The binder covers a patch of large ribosomal subunit protein uL18 made up of a short β-strand, the loops around it and one face of a neighboring helix. Charged and hydrophobic side chains lie close together on this surface.

Target sequence: MISKPDKNKLRQKRHTRVRGKISGTTETPRLNVFRSNTNIYAQVIDDVTGTTLASASSLKLTGTKTEQAAEVGKLVAEAAKAKGVEEVVFDRGGYLYHGRVAALATAAREAGLKF

The binder is a nanobody, which starts as: QVQLQESGGGLVQAGGSLRLSCAASGNVDSILATGWYRQAPGKERELVASIVADGYITYADSVKGRFTISRDNAKNTVYLQMNSLKPEDTAVYYCAAIDIRYIIINIKREEYYDYWGQGTQVTVSS

Backbone model:
Amino acid sequence: MISKPDKNKLRQKRHTRVRGKISGTTETPRLNVFRSNTNIYAQVIDDVTGTTLASASSLKLTGTKTEQAAEVGKLVAEAAKAKGVEEVVFDRGGYLYHGRVAALATAAREAGLKF
Amino acid sequence: QVQLQESGGGLVQAGGSLRLSCAASGNVDSILATGWYRQAPGKERELVASIVADGYITYADSVKGRFTISRDNAKNTVYLQMNSLKPEDTAVYYCAAIDIRYIIINIKREEYYDYWGQGTQVTVSS
């Protein structure tokens, strides 16, 4: 298996350009997005304990990629709320805030996550 | 760098209206979100309303239905129309913006806002 580390390294470099004093906590976990050409993934992560509290993906979804992204946002938000999470910090994973990423974020907010 | 300048504050009687303006200058293409915060004397600064570049809008519960946030991209200006004003709306109102270059955001928390105006006083008399 070759070359996946190079792509992840570039994305990880963009990902690490965050405000140094601001990150996810147990009370405000991090909603993280990962996007491939065909799918989109979301996780709600407690960075203090290193645990994933909720996740969702587009792997079994149909519709346009934007519709799938919105559904992933709704699903991950519902899963997070079931665990008592009300507020998150949004980590757009080095992706631009438009298109599928924006659709995911809007749907998560409409499902009740605060960010 | 982005600079924000508020205008439109003043004294108004309860039940009245004001329209605040937040004019942005400098590298305005870097603005991801613009929010209005307010701070009453002796109280913490609180989010009143925000608008994200993609058009998503949020209001505090205390102003929902009375205040409207809007954006004029041609003028690089965000407005806060404040109707049915109450004495408890008295505060200094600040415009703030989030820079698109930061990856982790929360539009409901002031520490994620990178640019701030100097504030405009709104006083609602009973």

All structures and binding outcomes here are computed predictions, not measurements. Residues are numbered sequentially along each chain, not by an antibody scheme. Each design is made from the best one so far, called the parent, and compared with it.

For the binder carrying Val52Glu in CDR2 and Ile107Gln in CDR3, association with the target is predicted to be less favorable than for the parent. Both changes replace a hydrophobic side chain with a polar one, which generally costs more to bury. Neither binder can be placed reliably on the target, however, so no contact explains the result, and both changes are dropped.

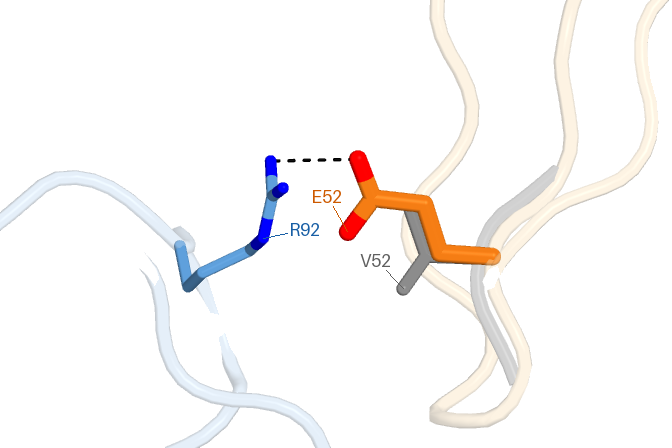
Val52Glu near target Arg92, with the old binder laid onto the new pose, the old side chain in gray, the new one in orange and target residues in blue. These views use one predicted model apiece and draw its polar contacts as dashes; the discussion ignores those that don't recur across predictions.

Following Tyr112Asp in CDR3, the complex is predicted to be less stable. A large aromatic ring gives way to a short acid, but the binding position is uncertain before and after, leaving the cause open. The starting design remains the parent.

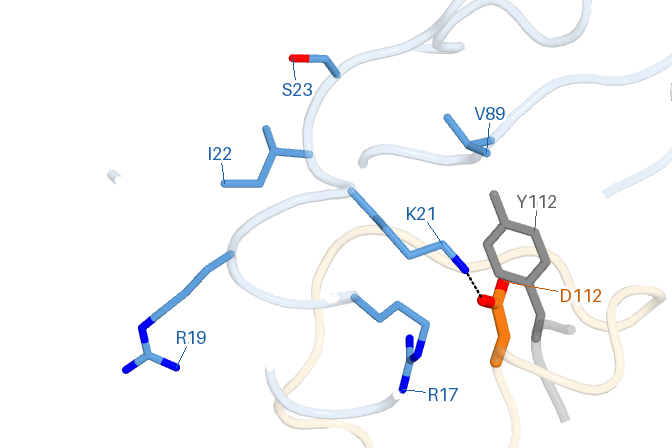
Tyr112Asp with target Arg17, Arg19, Lys21, Ile22, Ser23 and Val89.

Lys108Tyr, placed in the parent's CDR3, is computed to favor binding. The binder now settles into a defined position, with its new tyrosine against target Lys114 and Phe115. An aromatic ring can lie along both a lysine's hydrocarbon stem and another ring, whereas the old lysine would bring a like charge toward Lys114, which may explain the gain. This design becomes the parent.

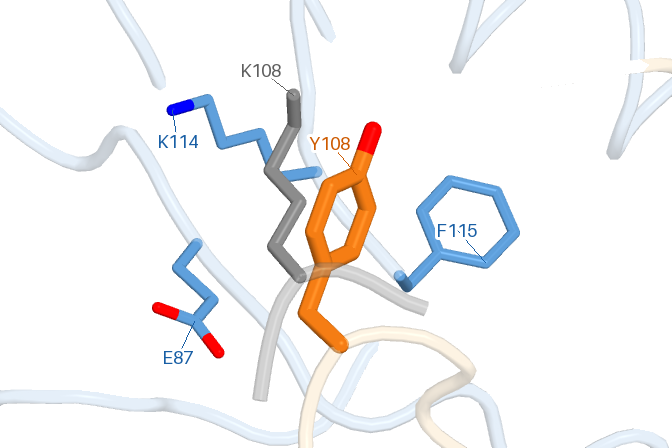
Lys108Tyr with target Glu87, Lys114 and Phe115.

The predicted effect of Ile98Leu on binding is unfavorable. This CDR3 isoleucine only grazes target Arg19, and leucine makes no lasting contact, although binder Ile105 gains one with target Tyr97. These small shifts do not readily explain the loss; the branching of isoleucine may help shape the base of the loop. Ile98 stays.

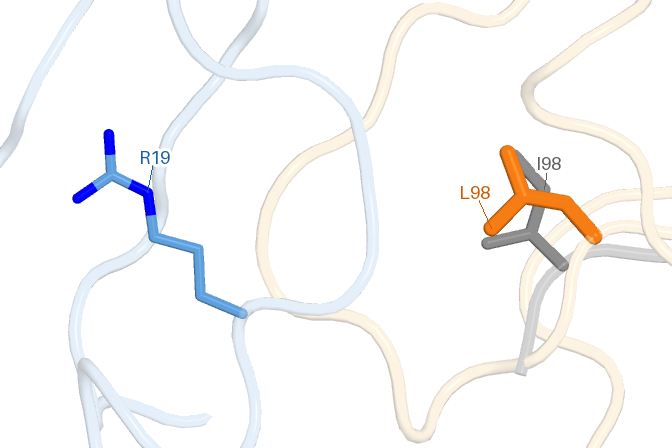
Ile98Leu beside target Arg19.

Next to the parent, which now carries Tyr108, the Tyr112Asp variant is predicted to bind worse. Tyrosine rests against target Arg19, Ile22 and Val89, with a hydrogen bond from its backbone to Arg19. Aspartate keeps the Arg19 contacts and adds a salt bridge there, but gives up both hydrophobic partners. Elsewhere, binder Tyr102 gains contacts with target Arg17 and Arg92, while binder Arg109 trades its salt bridge with target Glu87 for contact with Val89. The gains apparently do not repay the losses, and the change is dropped.

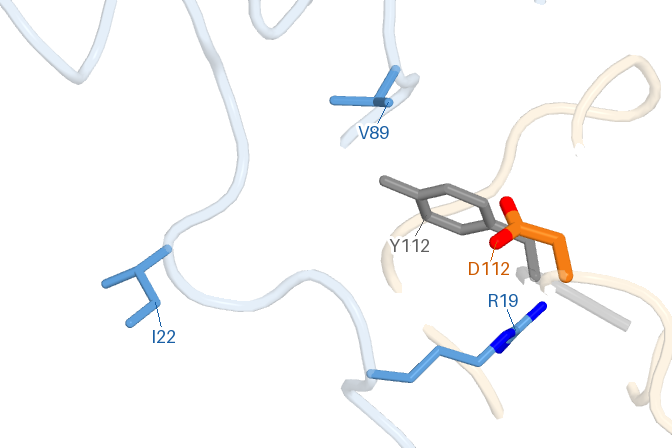
Tyr112Asp with target Arg19, Ile22 and Val89.

Ile105Tyr leaves the binder's predicted hold looser than the parent's. In the middle of CDR3, either residue lies against target Phe90 and pairs with it backbone to backbone, as neighboring strands do. Tyrosine adds a hydrogen bond to target Arg109 in the helix, but binder Tyr56 loses touch with target Thr106. The larger ring may nudge CDR2 away from that helix, so an added hydrogen bond need not be a net gain. Ile105 is retained.

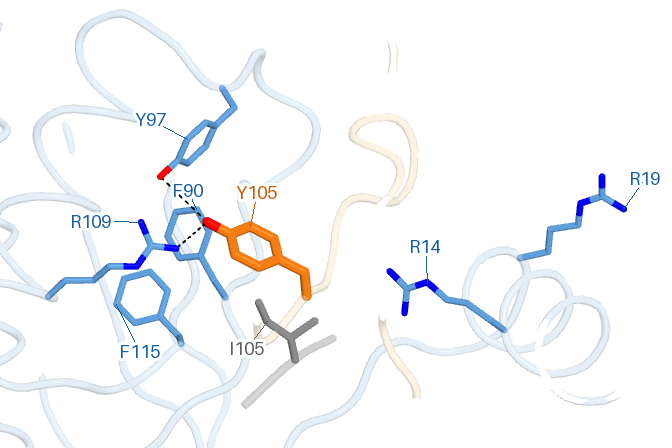
Ile105Tyr with target Arg14, Arg19, Phe90, Tyr97, Arg109 and Phe115.

With Arg101Gln in CDR3, predicted association is about on par with the parent's. Arginine leans on target Gln12, whereas glutamine touches and hydrogen-bonds to target Arg17, which binder Tyr102 now also reaches. One set of contacts seems to substitute for the other, and the parent is unchanged.

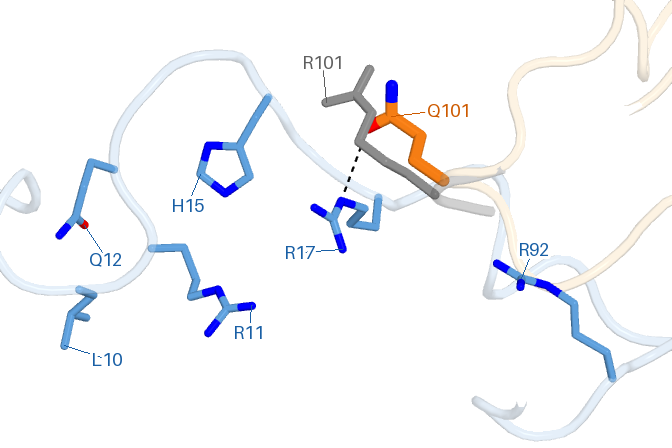
Arg101Gln with target Leu10, Arg11, Gln12, His15, Arg17 and Arg92.

Following Tyr108Gly, the modelled complex is less stable. Glycine has no side chain to set against target Lys114 and Phe115, and it may also make the loop more flexible. Tyrosine has now outranked both lysine and glycine here, which suggests that the packing of its ring matters. It stays in place.

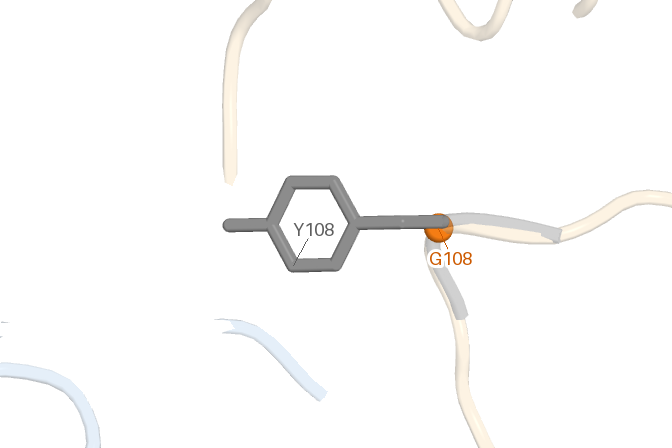
Tyr108Gly, with the old binder laid onto the new pose and no target residue near enough to draw.

Ile104Trp, when placed in the parent, is predicted to be strongly unfavorable. This CDR3 isoleucine sits against Val89 and Asp91 on the target's strand, while its backbone hydrogen-bonds to target Arg19. With tryptophan, the binder no longer has a reliable placement. The space probably cannot take so bulky a side chain, and Ile104 is kept.

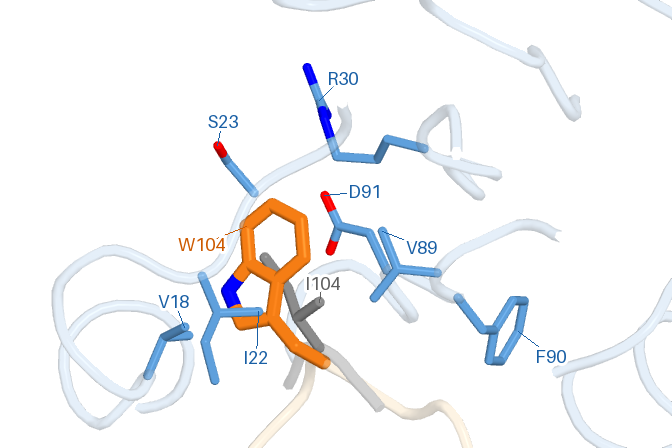
Ile104Trp with target Val18, Ile22, Ser23, Arg30, Val89, Phe90 and Asp91.

The computed effect of Tyr112Glu on binding is a large loss. The ring that spans target Arg19, Ile22 and Val89 is removed, and the binding position becomes uncertain. Both acids have now fared worse than tyrosine despite the nearby arginine, suggesting that covering the hydrophobic residues matters more than matching the charge. The parent stands.

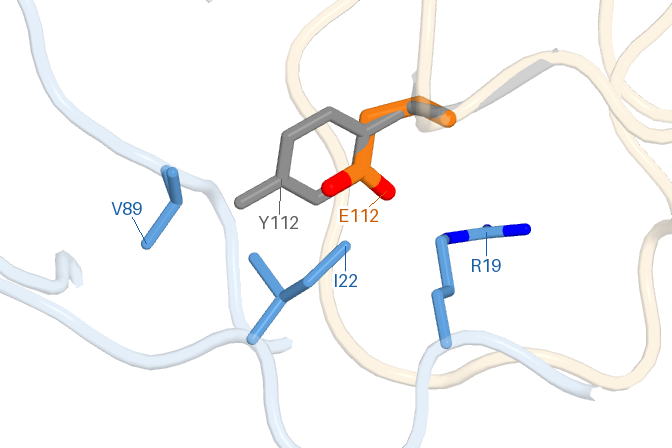
Tyr112Glu, with the variant laid onto the earlier design's pose, beside target Arg19, Ile22 and Val89.

Compared with the parent, the design combining Asn106Tyr and Tyr108Trp is expected to bind far worse. In CDR3, Asn106 hydrogen-bonds to target Glu87 and the backbone of Val88 while nestling against Val89 and Phe115, and binder Tyr108 covers target Lys114 and Phe115. The variant has no dependable pose. Lost amide hydrogen bonds or crowding by two larger side chains could be responsible, but the changes cannot be judged separately. Neither is kept.

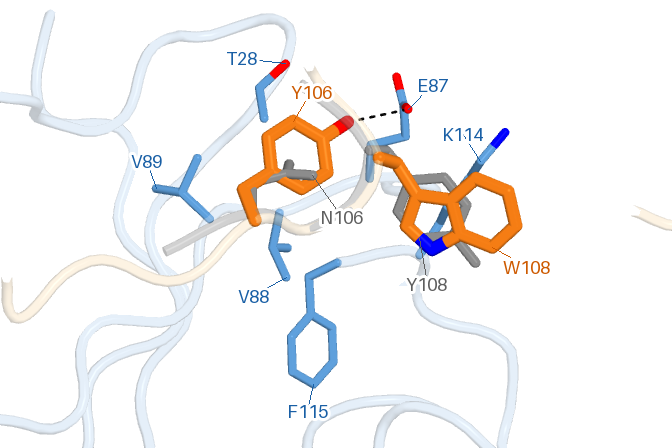
Asn106Tyr and Tyr108Trp with target Thr28, Glu87, Val88, Val89, Lys114 and Phe115.

Together, Tyr56Val and Tyr112Trp leave the predicted hold much looser. In the parent, Tyr56 of CDR2 lies on target Thr106 and Arg109, and binder Tyr112 meets target Arg19, Ile22 and Val89. Valine may be too short to reach the helix, or tryptophan too large for its site. With two changes and no trustworthy placement, the cause is unresolved, and both tyrosines remain.

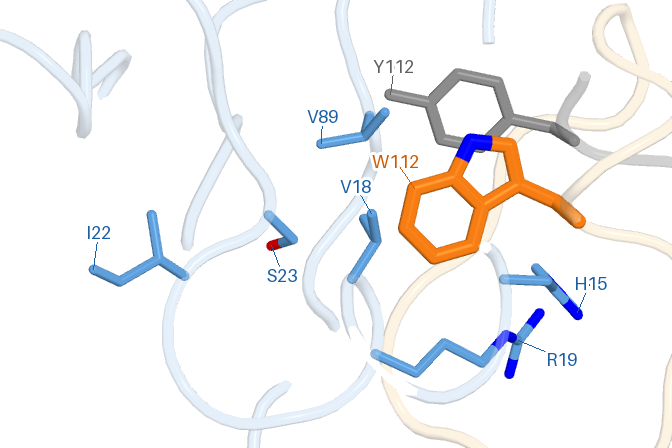
Tyr112Trp with target His15, Val18, Arg19, Ile22, Ser23 and Val89.

For the binder carrying Arg109His in CDR3, association is predicted to be disfavored relative to the parent. The arginine's salt bridge with target Glu87 becomes a hydrogen bond. Histidine is shorter and mostly uncharged at neutral pH, so it is probably a weaker partner for this acid. The arginine is retained.

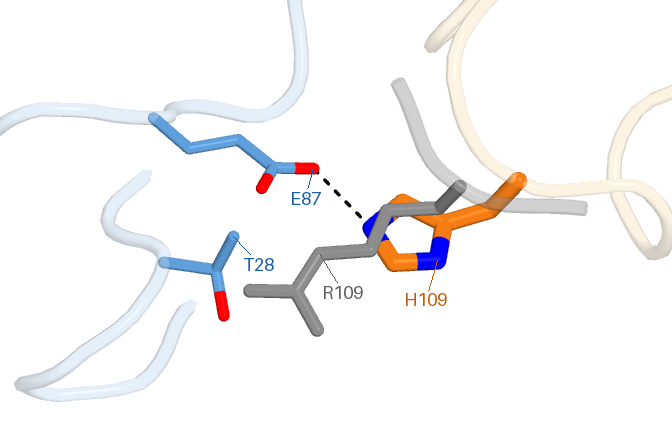
Binder change Arg109His with target Thr28 and Glu87.

After Ile107Leu in CDR3, the modelled complex is about as stable as before. Both side chains touch target Phe115, and binder Ile105 picks up a contact with target Tyr97. The position seems to accept either aliphatic shape, and the change is not carried forward.

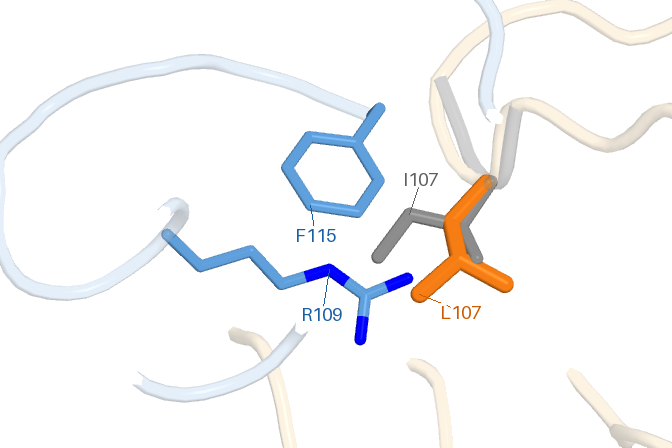
Ile107Leu with target Arg109 and Phe115.

Ile103Glu, introduced into the parent's CDR3, is predicted to favor binding. Isoleucine lies against target Arg92 and Gly93 and shares a backbone hydrogen bond with Arg92. Glutamate gives up the Arg92 contacts, stays against Gly93 and hydrogen-bonds to its backbone, while the backbone of binder Tyr102 gains a bond to Arg92. A glycine-rich loop exposes backbone groups that may suit a polar side chain, apparently enough to offset the like charge of nearby target Asp91. This design becomes the parent.

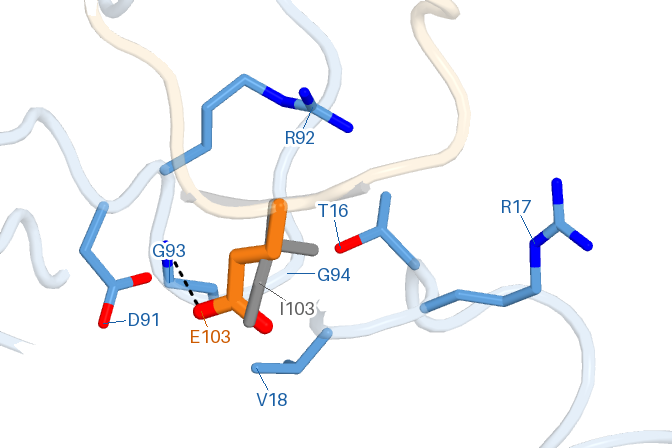
Ile103Glu with target Thr16, Arg17, Val18, Asp91, Arg92, Gly93 and Gly94.

The joint effect of Ile105Pro and Tyr112Leu on predicted binding is strongly unfavorable. In this parent, Ile105 still rests on target Phe90 and pairs with its backbone, and binder Tyr112 touches target Val89. The variant cannot be placed with confidence. Proline lacks a backbone amide hydrogen and fits strand pairing poorly, making it a plausible cause, but losing the tyrosine ring may also contribute. Both changes are dropped.

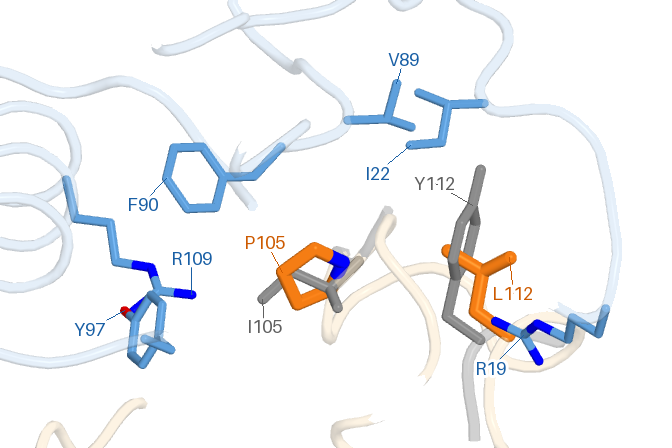
Ile105Pro and Tyr112Leu with target Arg19, Ile22, Val89, Phe90, Tyr97 and Arg109.

Next to the parent, the Glu111Thr variant is predicted to bind about equally well. This CDR3 glutamate has no consistent contact with the target, and threonine only brushes target Arg19. The position appears to contribute little with either side chain, and the parent stays as it is.

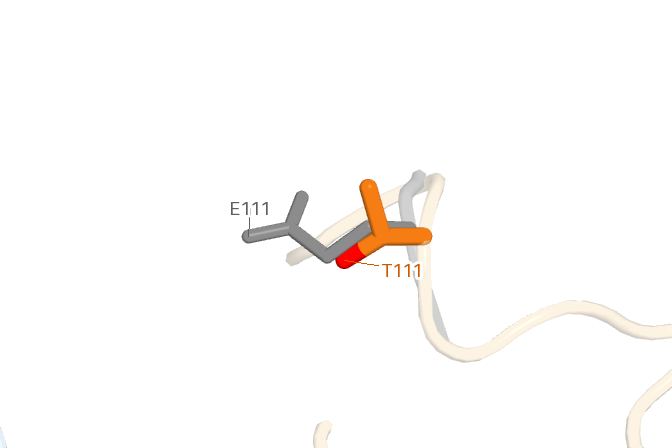
Glu111Thr, with no target residue close enough to draw.

Tyr102Arg and Ile107Val together leave the predicted hold much tighter than the parent's. Arginine keeps the backbone hydrogen bond to target Arg92 but loses tyrosine's contact with target Arg19, and valine touches target Phe115 as isoleucine does. Two hydrogen bonds also disappear, from binder Asp54 to target Thr106 and from binder Glu103 to target Gly93. The contacts do not explain so large a gain, and neither CDR3 change can be credited alone. Both are carried forward.

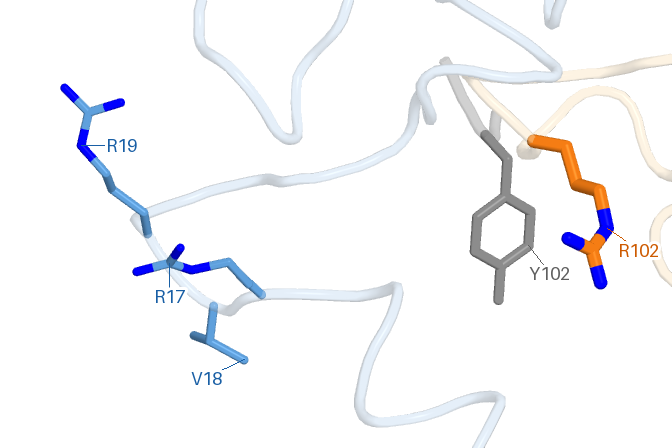
Tyr102Arg with target Arg17, Val18 and Arg19.

The best design overall carries Tyr102Arg, Ile103Glu, Ile107Val and Lys108Tyr. It is predicted to bind far better than the starting design, and its interface is modelled with confidence.

Final sequence: QVQLQESGGGLVQAGGSLRLSCAASGNVDSILATGWYRQAPGKERELVASIVADGYITYADSVKGRFTISRDNAKNTVYLQMNSLKPEDTAVYYCAAIDIRREIINVYREEYYDYWGQGTQVTVSS

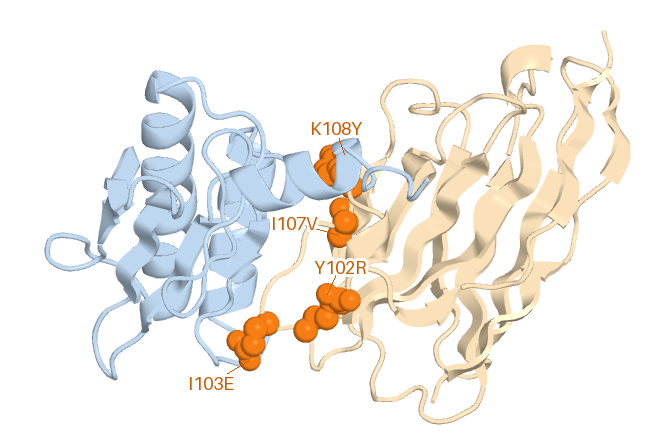
The whole final complex, with the target in pale blue, the binder in pale orange and the side chains that differ from the start as orange spheres.

Against this target, the predictions favor a CDR3 that runs alongside the target's strand, pairing the backbone of binder Ile105 with target Phe90 and, in the final complex, that of binder Glu103 with target Arg92. Isoleucine is preferred over the larger aromatics tried at binder positions 104 and 105. Polar residues flank this core: Glu103 ends up hydrogen-bonded to the backbone of target Gly94, while binder Asn106 and a positively charged Arg109 engage target Glu87.

Around the core, the predictions favor tyrosine at binder position 108, against target Lys114 and Phe115, and at 112, against target Val89. Binder Arg102 and Val107 are favored as a pair, with an aliphatic side chain at 107 meeting target Phe115. Outside CDR3, binder Leu32, Val52 and Asp54 gather around target Tyr97 and binder Tyr56 lies on the helix, though none is tested alone. Binder positions 101 and 111 tolerate the changes tried.

The predictions argue against aromatic bulk at binder positions 104 and 105, an acid at 112, removing the ring at 108, histidine at 109 and leucine at 98. With less certainty, because the changes come in pairs, they also discourage disturbing the backbone pairing at 105 or the hydrogen bonds of Asn106.